# Editing a minibinder against Ubiquitin-related modifier 1

Target, Ubiquitin-related modifier 1: MAAPATVTVDVEFSGGLELLFGNVRRHRVTLPASKPDSEGAAKSTPDSASSPTANASSSPADVEFLIDYLARNLLKERVELFVENGSVRPGILVLINNTDWELEGEGEYVLQPNDEIVFISTLHGG

Starting binder, 79 residues: SERVERALDRLLEKNPKKFLAFLARQYDEIMRMGREAKSEADLEEARRAMENLVIYAERLEARHPEKMAFFRRKLEEAQ

In silico complex, binder last:
């Protein structure tokens, strides 16, 4: 019916990567279902209803948005071991519902409720 | 965790080349950590990382012994 304002997914870190996140492997993460298209997105543009289809829209929350959310809100240390160039550090294995994210569109995969997102790496900071 | 194990099993079935490349990269980087260690704490970190890698490899070998046999030999050479 109405589009939900948030989306909740299950995130799991493994291989030792969980140490960067307080040694907690499983996280049930709730984040906004829409991401801003860019900085300064007129979140306060409820008055711009005159252009609802053009520039008022925002993008659906995707895996790239989730990665940024995790790095900003859950990551405890050593950000360079998780994020590189605005995305997950190369060499981290990312699985979406048991499928390699390369087959699902990588960071552009649109999050669905109760998705299982797994990040695996044995390289971590202590 | 069953979620992680299911994910790894499916990856090995669907894209074994990528999974084995991932393991090989982890192995090489762990070996470098050991060579470049400056303290006992650094060495301990490398040992723990290798133990985790071996656990993943052993759990998957039972289902795909041919694909994992080559990588297992490489891991045994590190010990």
């Amino acid at each position: 019916m109405a589009a939900p304002a948030t989306v909740t997914v299950d995130v799991e870190f493994s291989g030792g990567l969980e140490l960067l996140f307080g040694n907690v492997r499983r996280h049930r993460v709730t984040l906004p279902a829409s991401k801003p298209d860019s900085e300064g997105a007129a979140k306060s543009t409820p008055d711009s209803a005159s252009s609802p289809t053009a520039n008022a829209s925002s993008s659906p929350a995707d895996v790239e948005f989730l990665i940024d959310y995790l790095a900003r809100n859950l990551l405890k240390e050593r950000v360079e071991l998780f994020v590189e160039n605005g995305s997950v550090r190369p060499g981290i294995l990312v699985l979406i519902n048991n499928t390699d994210w390369e087959l699902e569109g990588e960071g552009e995969y649109v999050l669905q409720p109760n998705d299982e997102i797994v990040f695996i790496s044995t390289l971590h900071g202590g | 965790s069953e979620r992680v194990e299911r994910a790894l099993d499916r990856l090995l079935e669907k894209n074994p080349k990528k999974f084995l490349a991932f393991l090989a990269r982890q192995y090489d980087e762990i070996m470098r950590m050991g060579r470049e260690a400056k303290s006992e704490a650094d060495l301990e970190e490398a040992r723990r990382a290798m133990e985790n890698l071996v656990i993943y490899a052993e759990r998957l070998e039972a289902r795909h012994p041919e694909k994992m046999a080559f990588f297992r030999r490489k891991l045994e050479e590190a010990q």

The site combined hydrophobic strand residues of the target (L93, L95, V118, I120), acidic side chains (E12, D100, E102, E116) and loops around G15, G91 and T122. The binder's first two helices covered the strands and reached the acids, while its third met the G15 loop. All structures and binding effects described here were computed, not measured.

## Trial 1: L11->F

L11->F scored below the starting design. In helix 1, L11 had rested against target L93 and D100, and the variant could not be placed reliably. The aromatic ring may have fitted that space poorly.

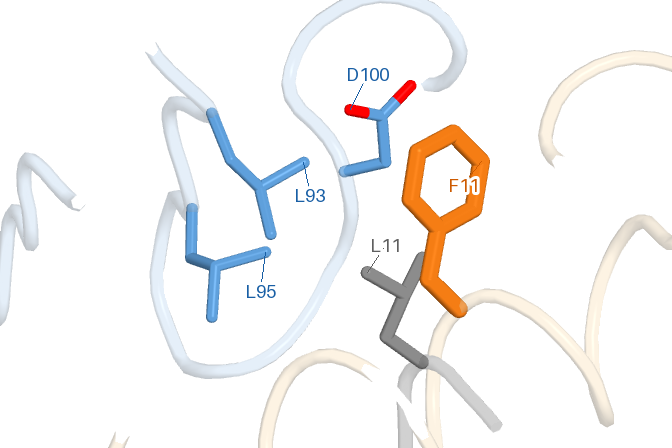
L11->F, with the old side chain in gray, the new one in orange, and target L93, L95 and D100 in blue. Throughout, dashed lines are the polar contacts of just the one model drawn; some don't hold up in repeat predictions, and the text doesn't count them.

## Trial 2: F19->L

F19->L gave a better predicted binder and was carried forward. F19, in helix 2, had no consistent target contact, and leucine only grazed target L93. Binder R25 and E29 also lost their contacts with target G91 and L123, so the contacts did not explain the gain.

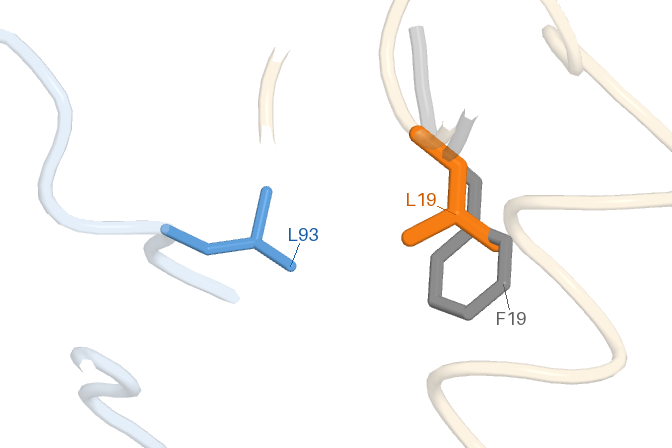
F19->L beside target L93.

## Trial 3: Q26->Y

Q26->Y scored far below the best design so far. From helix 2, glutamine had hydrogen-bonded to target S121 and T122, including the T122 backbone. Tyrosine still lay against T122 but made none of those bonds, suggesting that the amide's polar fit mattered more than bulk.

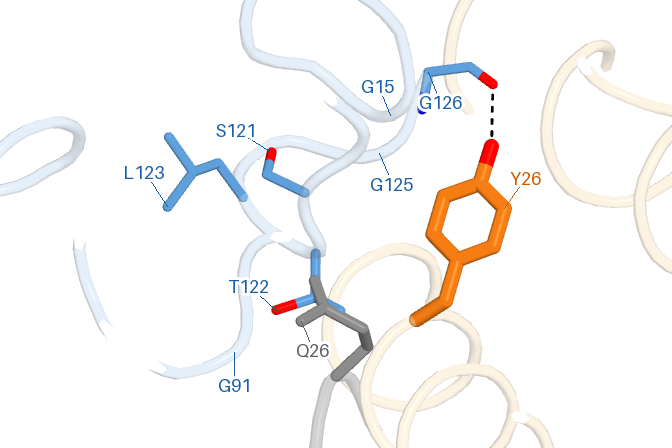
Q26->Y with target G91, S121, T122 and L123.

## Trial 4: Y56->K

The predicted effect of Y56->K was strongly negative. The helix 3 tyrosine had hydrogen-bonded to target S14, whereas lysine only brushed target G15. A flexible, charged side chain may have been a poor match so near the hydrophobic target I120.

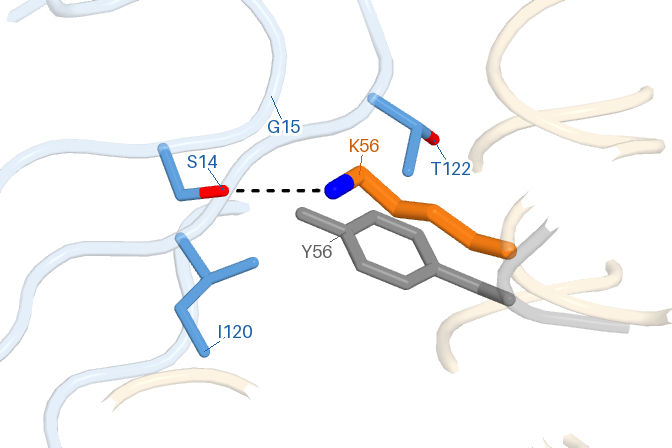
Y56->K with target S14, G15, I120 and T122.

## Trial 5: F22->Y

F22->Y was far inferior by the score. In helix 2, F22 had covered target L93 and I120. Tyrosine kept L93 and hydrogen-bonded to the target G91 backbone, but left I120, while binder Q26 lost its bond to the target T122 backbone. Accommodating the hydroxyl probably disturbed more than the new contacts repaid.

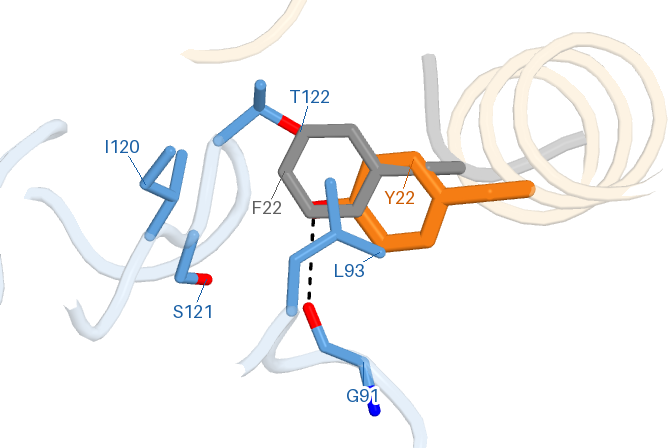
F22->Y with target G91, L93, I120 and T122.

## Trial 6: A7->F + K18->R + R48->E

A7->F + K18->R + R48->E made a much poorer predicted binder, with no dependable docked arrangement. Binder A7 had touched target L95, binder K18 had formed salt bridges with target D100 and E102, and binder R48 had no regular partner. Crowding at position 7 was plausible, but no edit was tested alone.

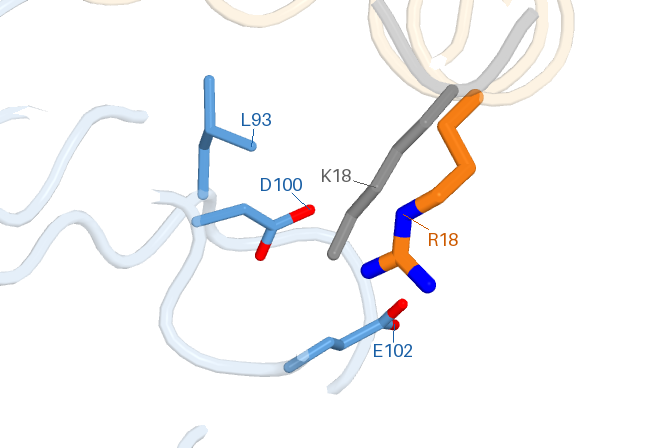
K18->R overlaid on the earlier design's pose, with target L93, D100 and E102.

## Trial 7: A7->I + L8->I + E29->P

A7->I + L8->I + E29->P scored far below the best design so far, and its placement was uncertain. Binder A7 and L8 had met target L95 and I120, while E29 had no lasting contact. Beta-branched side chains could have spoiled the fit of helix 1, or proline could have distorted helix 2.

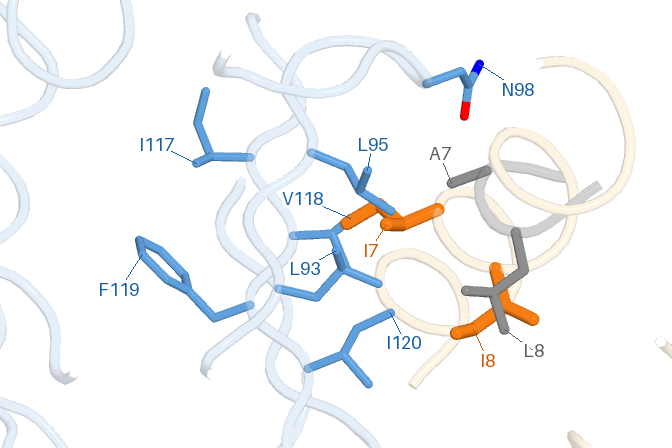
A7->I + L8->I overlaid on the earlier pose, with target L95, N98, V118 and I120.

## Trial 8: F22->M + E29->T + A49->S

Together, F22->M + E29->T + A49->S had a large negative predicted effect. Binder F22 had lain on target L93 and I120, and binder A49 against target T122. Losing the flat ring may have hurt, but without a trustworthy model of the variant the cause remained open.

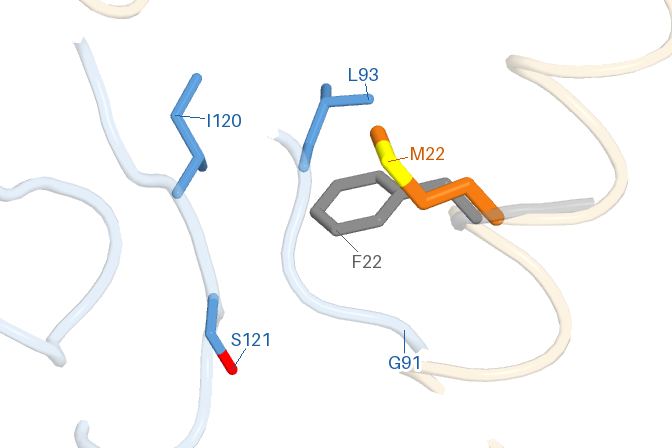
F22->M overlaid on the earlier pose, with target G91, L93, I120 and S121.

## Trial 9: L11->H

L11->H was far inferior by the score and gave no reliable pose. Like phenylalanine, histidine put a ring where leucine had met target L93 and D100, and it added polarity too. Both results suggested a preference for an aliphatic side chain.

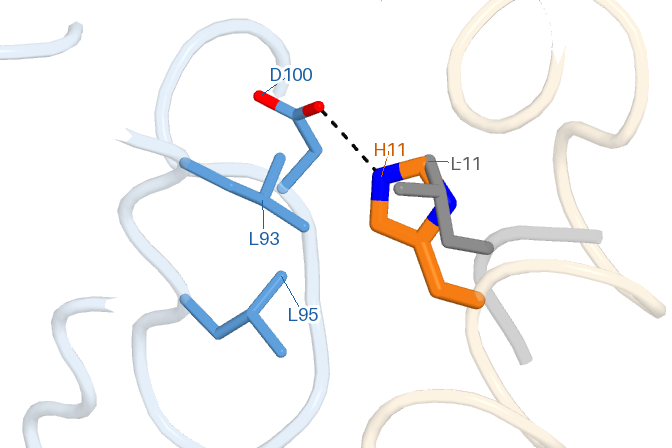
L11->H with target L93, L95 and D100.

## Trial 10: F22->L

F22->L produced a much poorer predicted binder whose position on the target was unresolved. Leucine is hydrophobic, but presumably lacked the ring's reach across target L93 and I120.

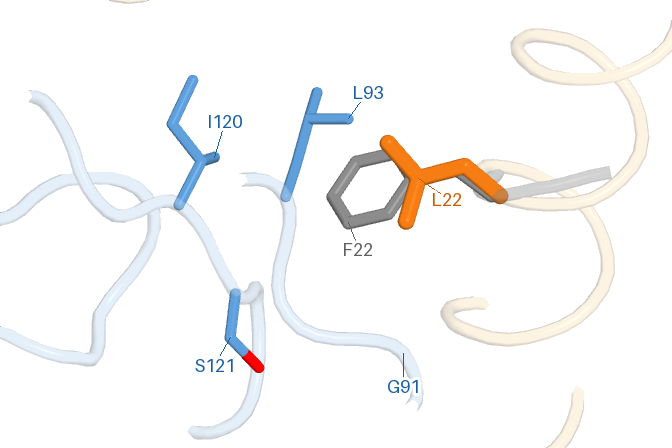
F22->L overlaid on the earlier pose, with target L93 and I120.

## Trial 11: R3->F + A7->N + L11->Q

The predicted effect of R3->F + A7->N + L11->Q was strongly negative, and no convincing complex emerged. Binder R3 had formed salt bridges with target D10, E12 and E116. The edits removed that charge and put polar groups where helix 1 had met target L95 and L93. Any of them could have contributed.

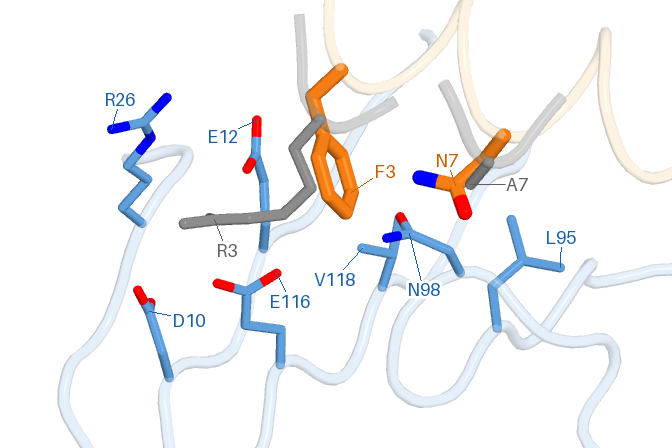
R3->F + A7->N overlaid on the earlier pose, with target D10, E12, L95 and E116.

## Trial 12: A49->W

A49->W scored far below the best design so far. The helix 3 alanine had sat against target T122, whereas tryptophan reached target G15, G16, L19 and L123. Despite touching more of the target, the large ring may have kept the helix from seating well between those loops.

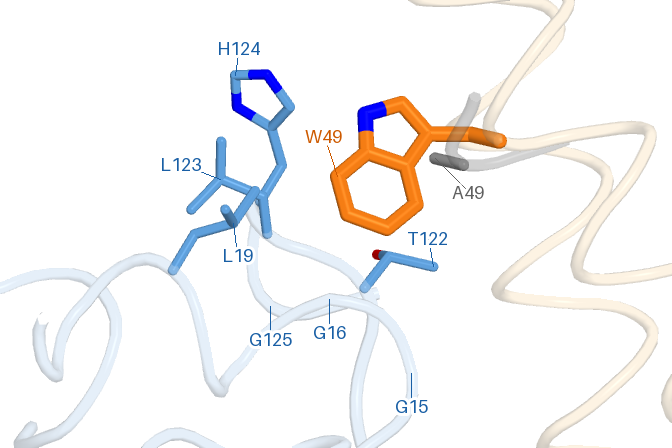
A49->W with target G15, G16, L19, T122 and L123.

## Trial 13: V4->A + E45->P + L53->N

V4->A + E45->P + L53->N was inferior by the score. Valine had pressed against target E12 and S14, which alanine only skimmed. Binder E45 gave up a salt bridge to target R78 and a hydrogen bond to target H124, with proline touching target L123 instead. Position 53 had no steady partner either way. Looser packing, lost polar bonds or proline strain in helix 3 could each have mattered.

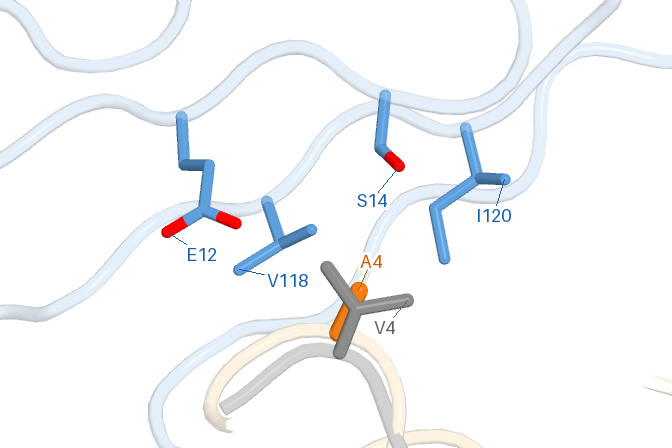
V4->A with target E12, S14, V118 and I120.

## Trial 14: N52->D

N52->D scored about level with the best design so far and was not kept. In helix 3, asparagine had lightly touched target G15 and G16. Aspartate formed a salt bridge with target R25 but approached the like-charged target E18, while binder R48 did the reverse. Attraction and repulsion may have cancelled.

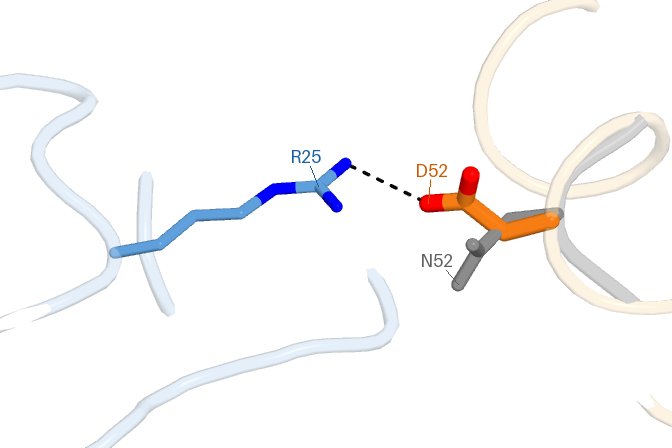
N52->D beside target R25, with the old binder overlaid on the new pose.

## Trial 15: R25->Y

The predicted effect of R25->Y was positive, and it joined F19->L in the best design so far. The binder's helix 2 arginine had no persistent contact, whereas tyrosine lay against target P90 and G91. Aromatic rings often pack well on proline and exposed backbone, a likely reason for the gain. Elsewhere, binder L53 gained contact with target T122.

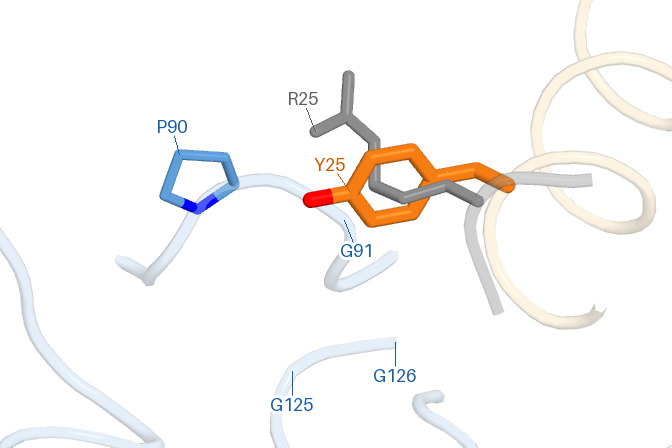
R25->Y with target P90, G91, G125 and G126.

## Trial 16: F22->Y

F22->Y, now alongside binder Y25, again gave a much poorer predicted binder, this time without a credible pose. The patch formed by target L93 and I120 appeared to disfavor the added hydroxyl in either background.

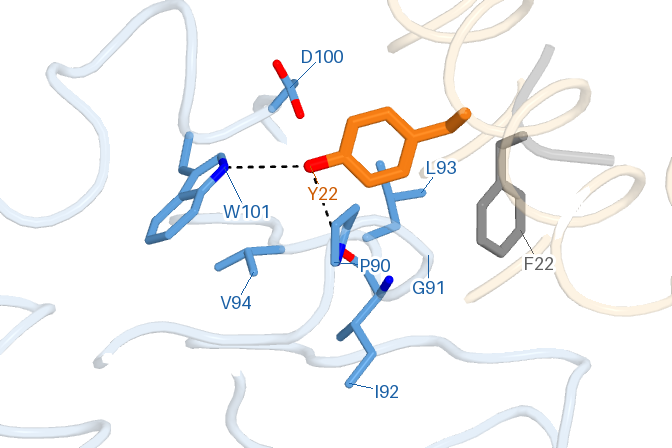
F22->Y with target P90, G91, L93 and D100.

## Trial 17: K14->Q + N15->R + Y56->I

K14->Q + N15->R + Y56->I was superior by the score, and all three edits were kept. Binder position 14 had no stable contact before or after. In the binder's loop, R15 replaced an unengaged asparagine, touching target L103 and forming salt bridges with target D100 and E102. Isoleucine lost tyrosine's hydrogen bonds to target S14 and G15, and only grazed target G15, I120 and T122. Those bonds thus seemed dispensable, hinting that lysine's charge had been the earlier problem at position 56.

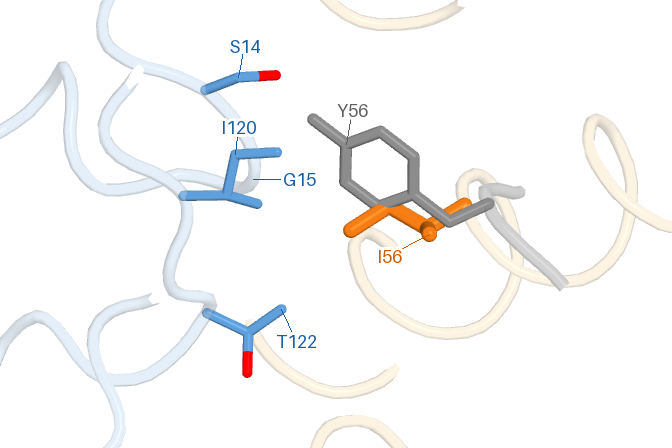
Y56->I with target S14, G15, I120 and T122.

## Trial 18: R15->N

The reversion R15->N was roughly neutral by the score, so R15 stayed. Asparagine lost the salt bridges to target D100 and E102 and the contact with target L103, apparently at little cost. The previous gain therefore probably came from K14->Q, Y56->I or both, though their contacts did not explain it.

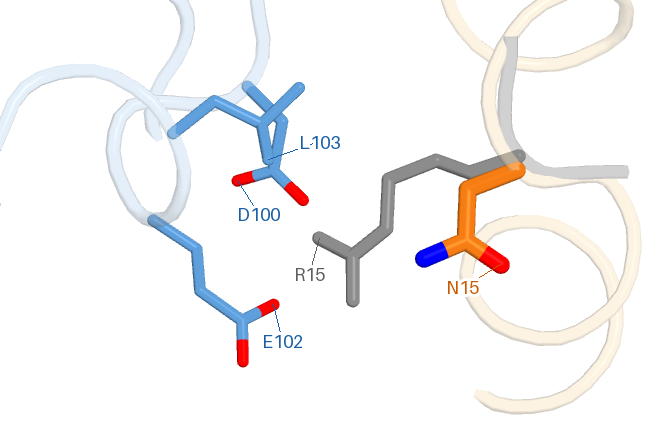
R15->N with target D100, E102 and L103.

## The final design and what this target wants

The best design overall came from trial 17 and carried K14->Q + N15->R + F19->L + R25->Y + Y56->I. It scored far above the start, with a confidently predicted interface.

Final binder: SERVERALDRLLEQRPKKLLAFLAYQYDEIMRMGREAKSEADLEEARRAMENLVIIAERLEARHPEKMAFFRRKLEEAQ

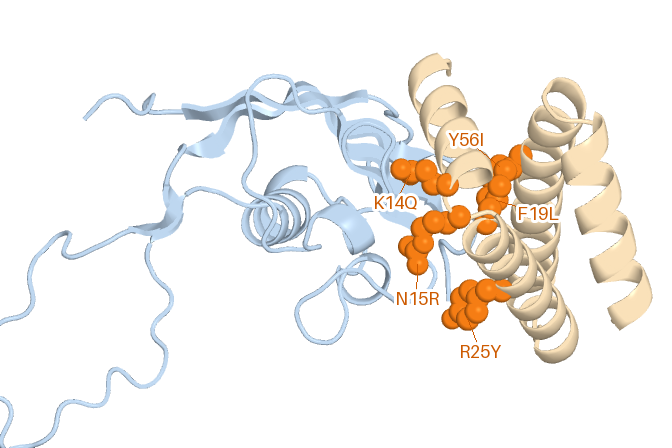
The final complex, with the target in pale blue, the binder in pale orange and side chains that differ from the start as orange spheres.

The predictions favored a closely fitted hydrophobic center: phenylalanine at binder position 22 over target L93 and I120, and leucine at 11 beside target L93. Around it, they favored glutamine at 26 hydrogen-bonding to the target T122 loop, a small residue at 49, and tyrosine at 25 against target P90 and G91. Leucine at 19 helped for unclear reasons, and position 56 accepted a nonpolar isoleucine.

Binder R3 and K18 paired with the target's acids, and binder V4, A7 and L8 lined its strands, although these were only edited in combinations. Extra salt bridges from positions 15 and 52 brought no clear predicted benefit. The predictions argued against the rings tried at 11, tyrosine or leucine at 22, tyrosine at 26, tryptophan at 49 and lysine at 56. Helical prolines also looked risky, though neither was tested alone.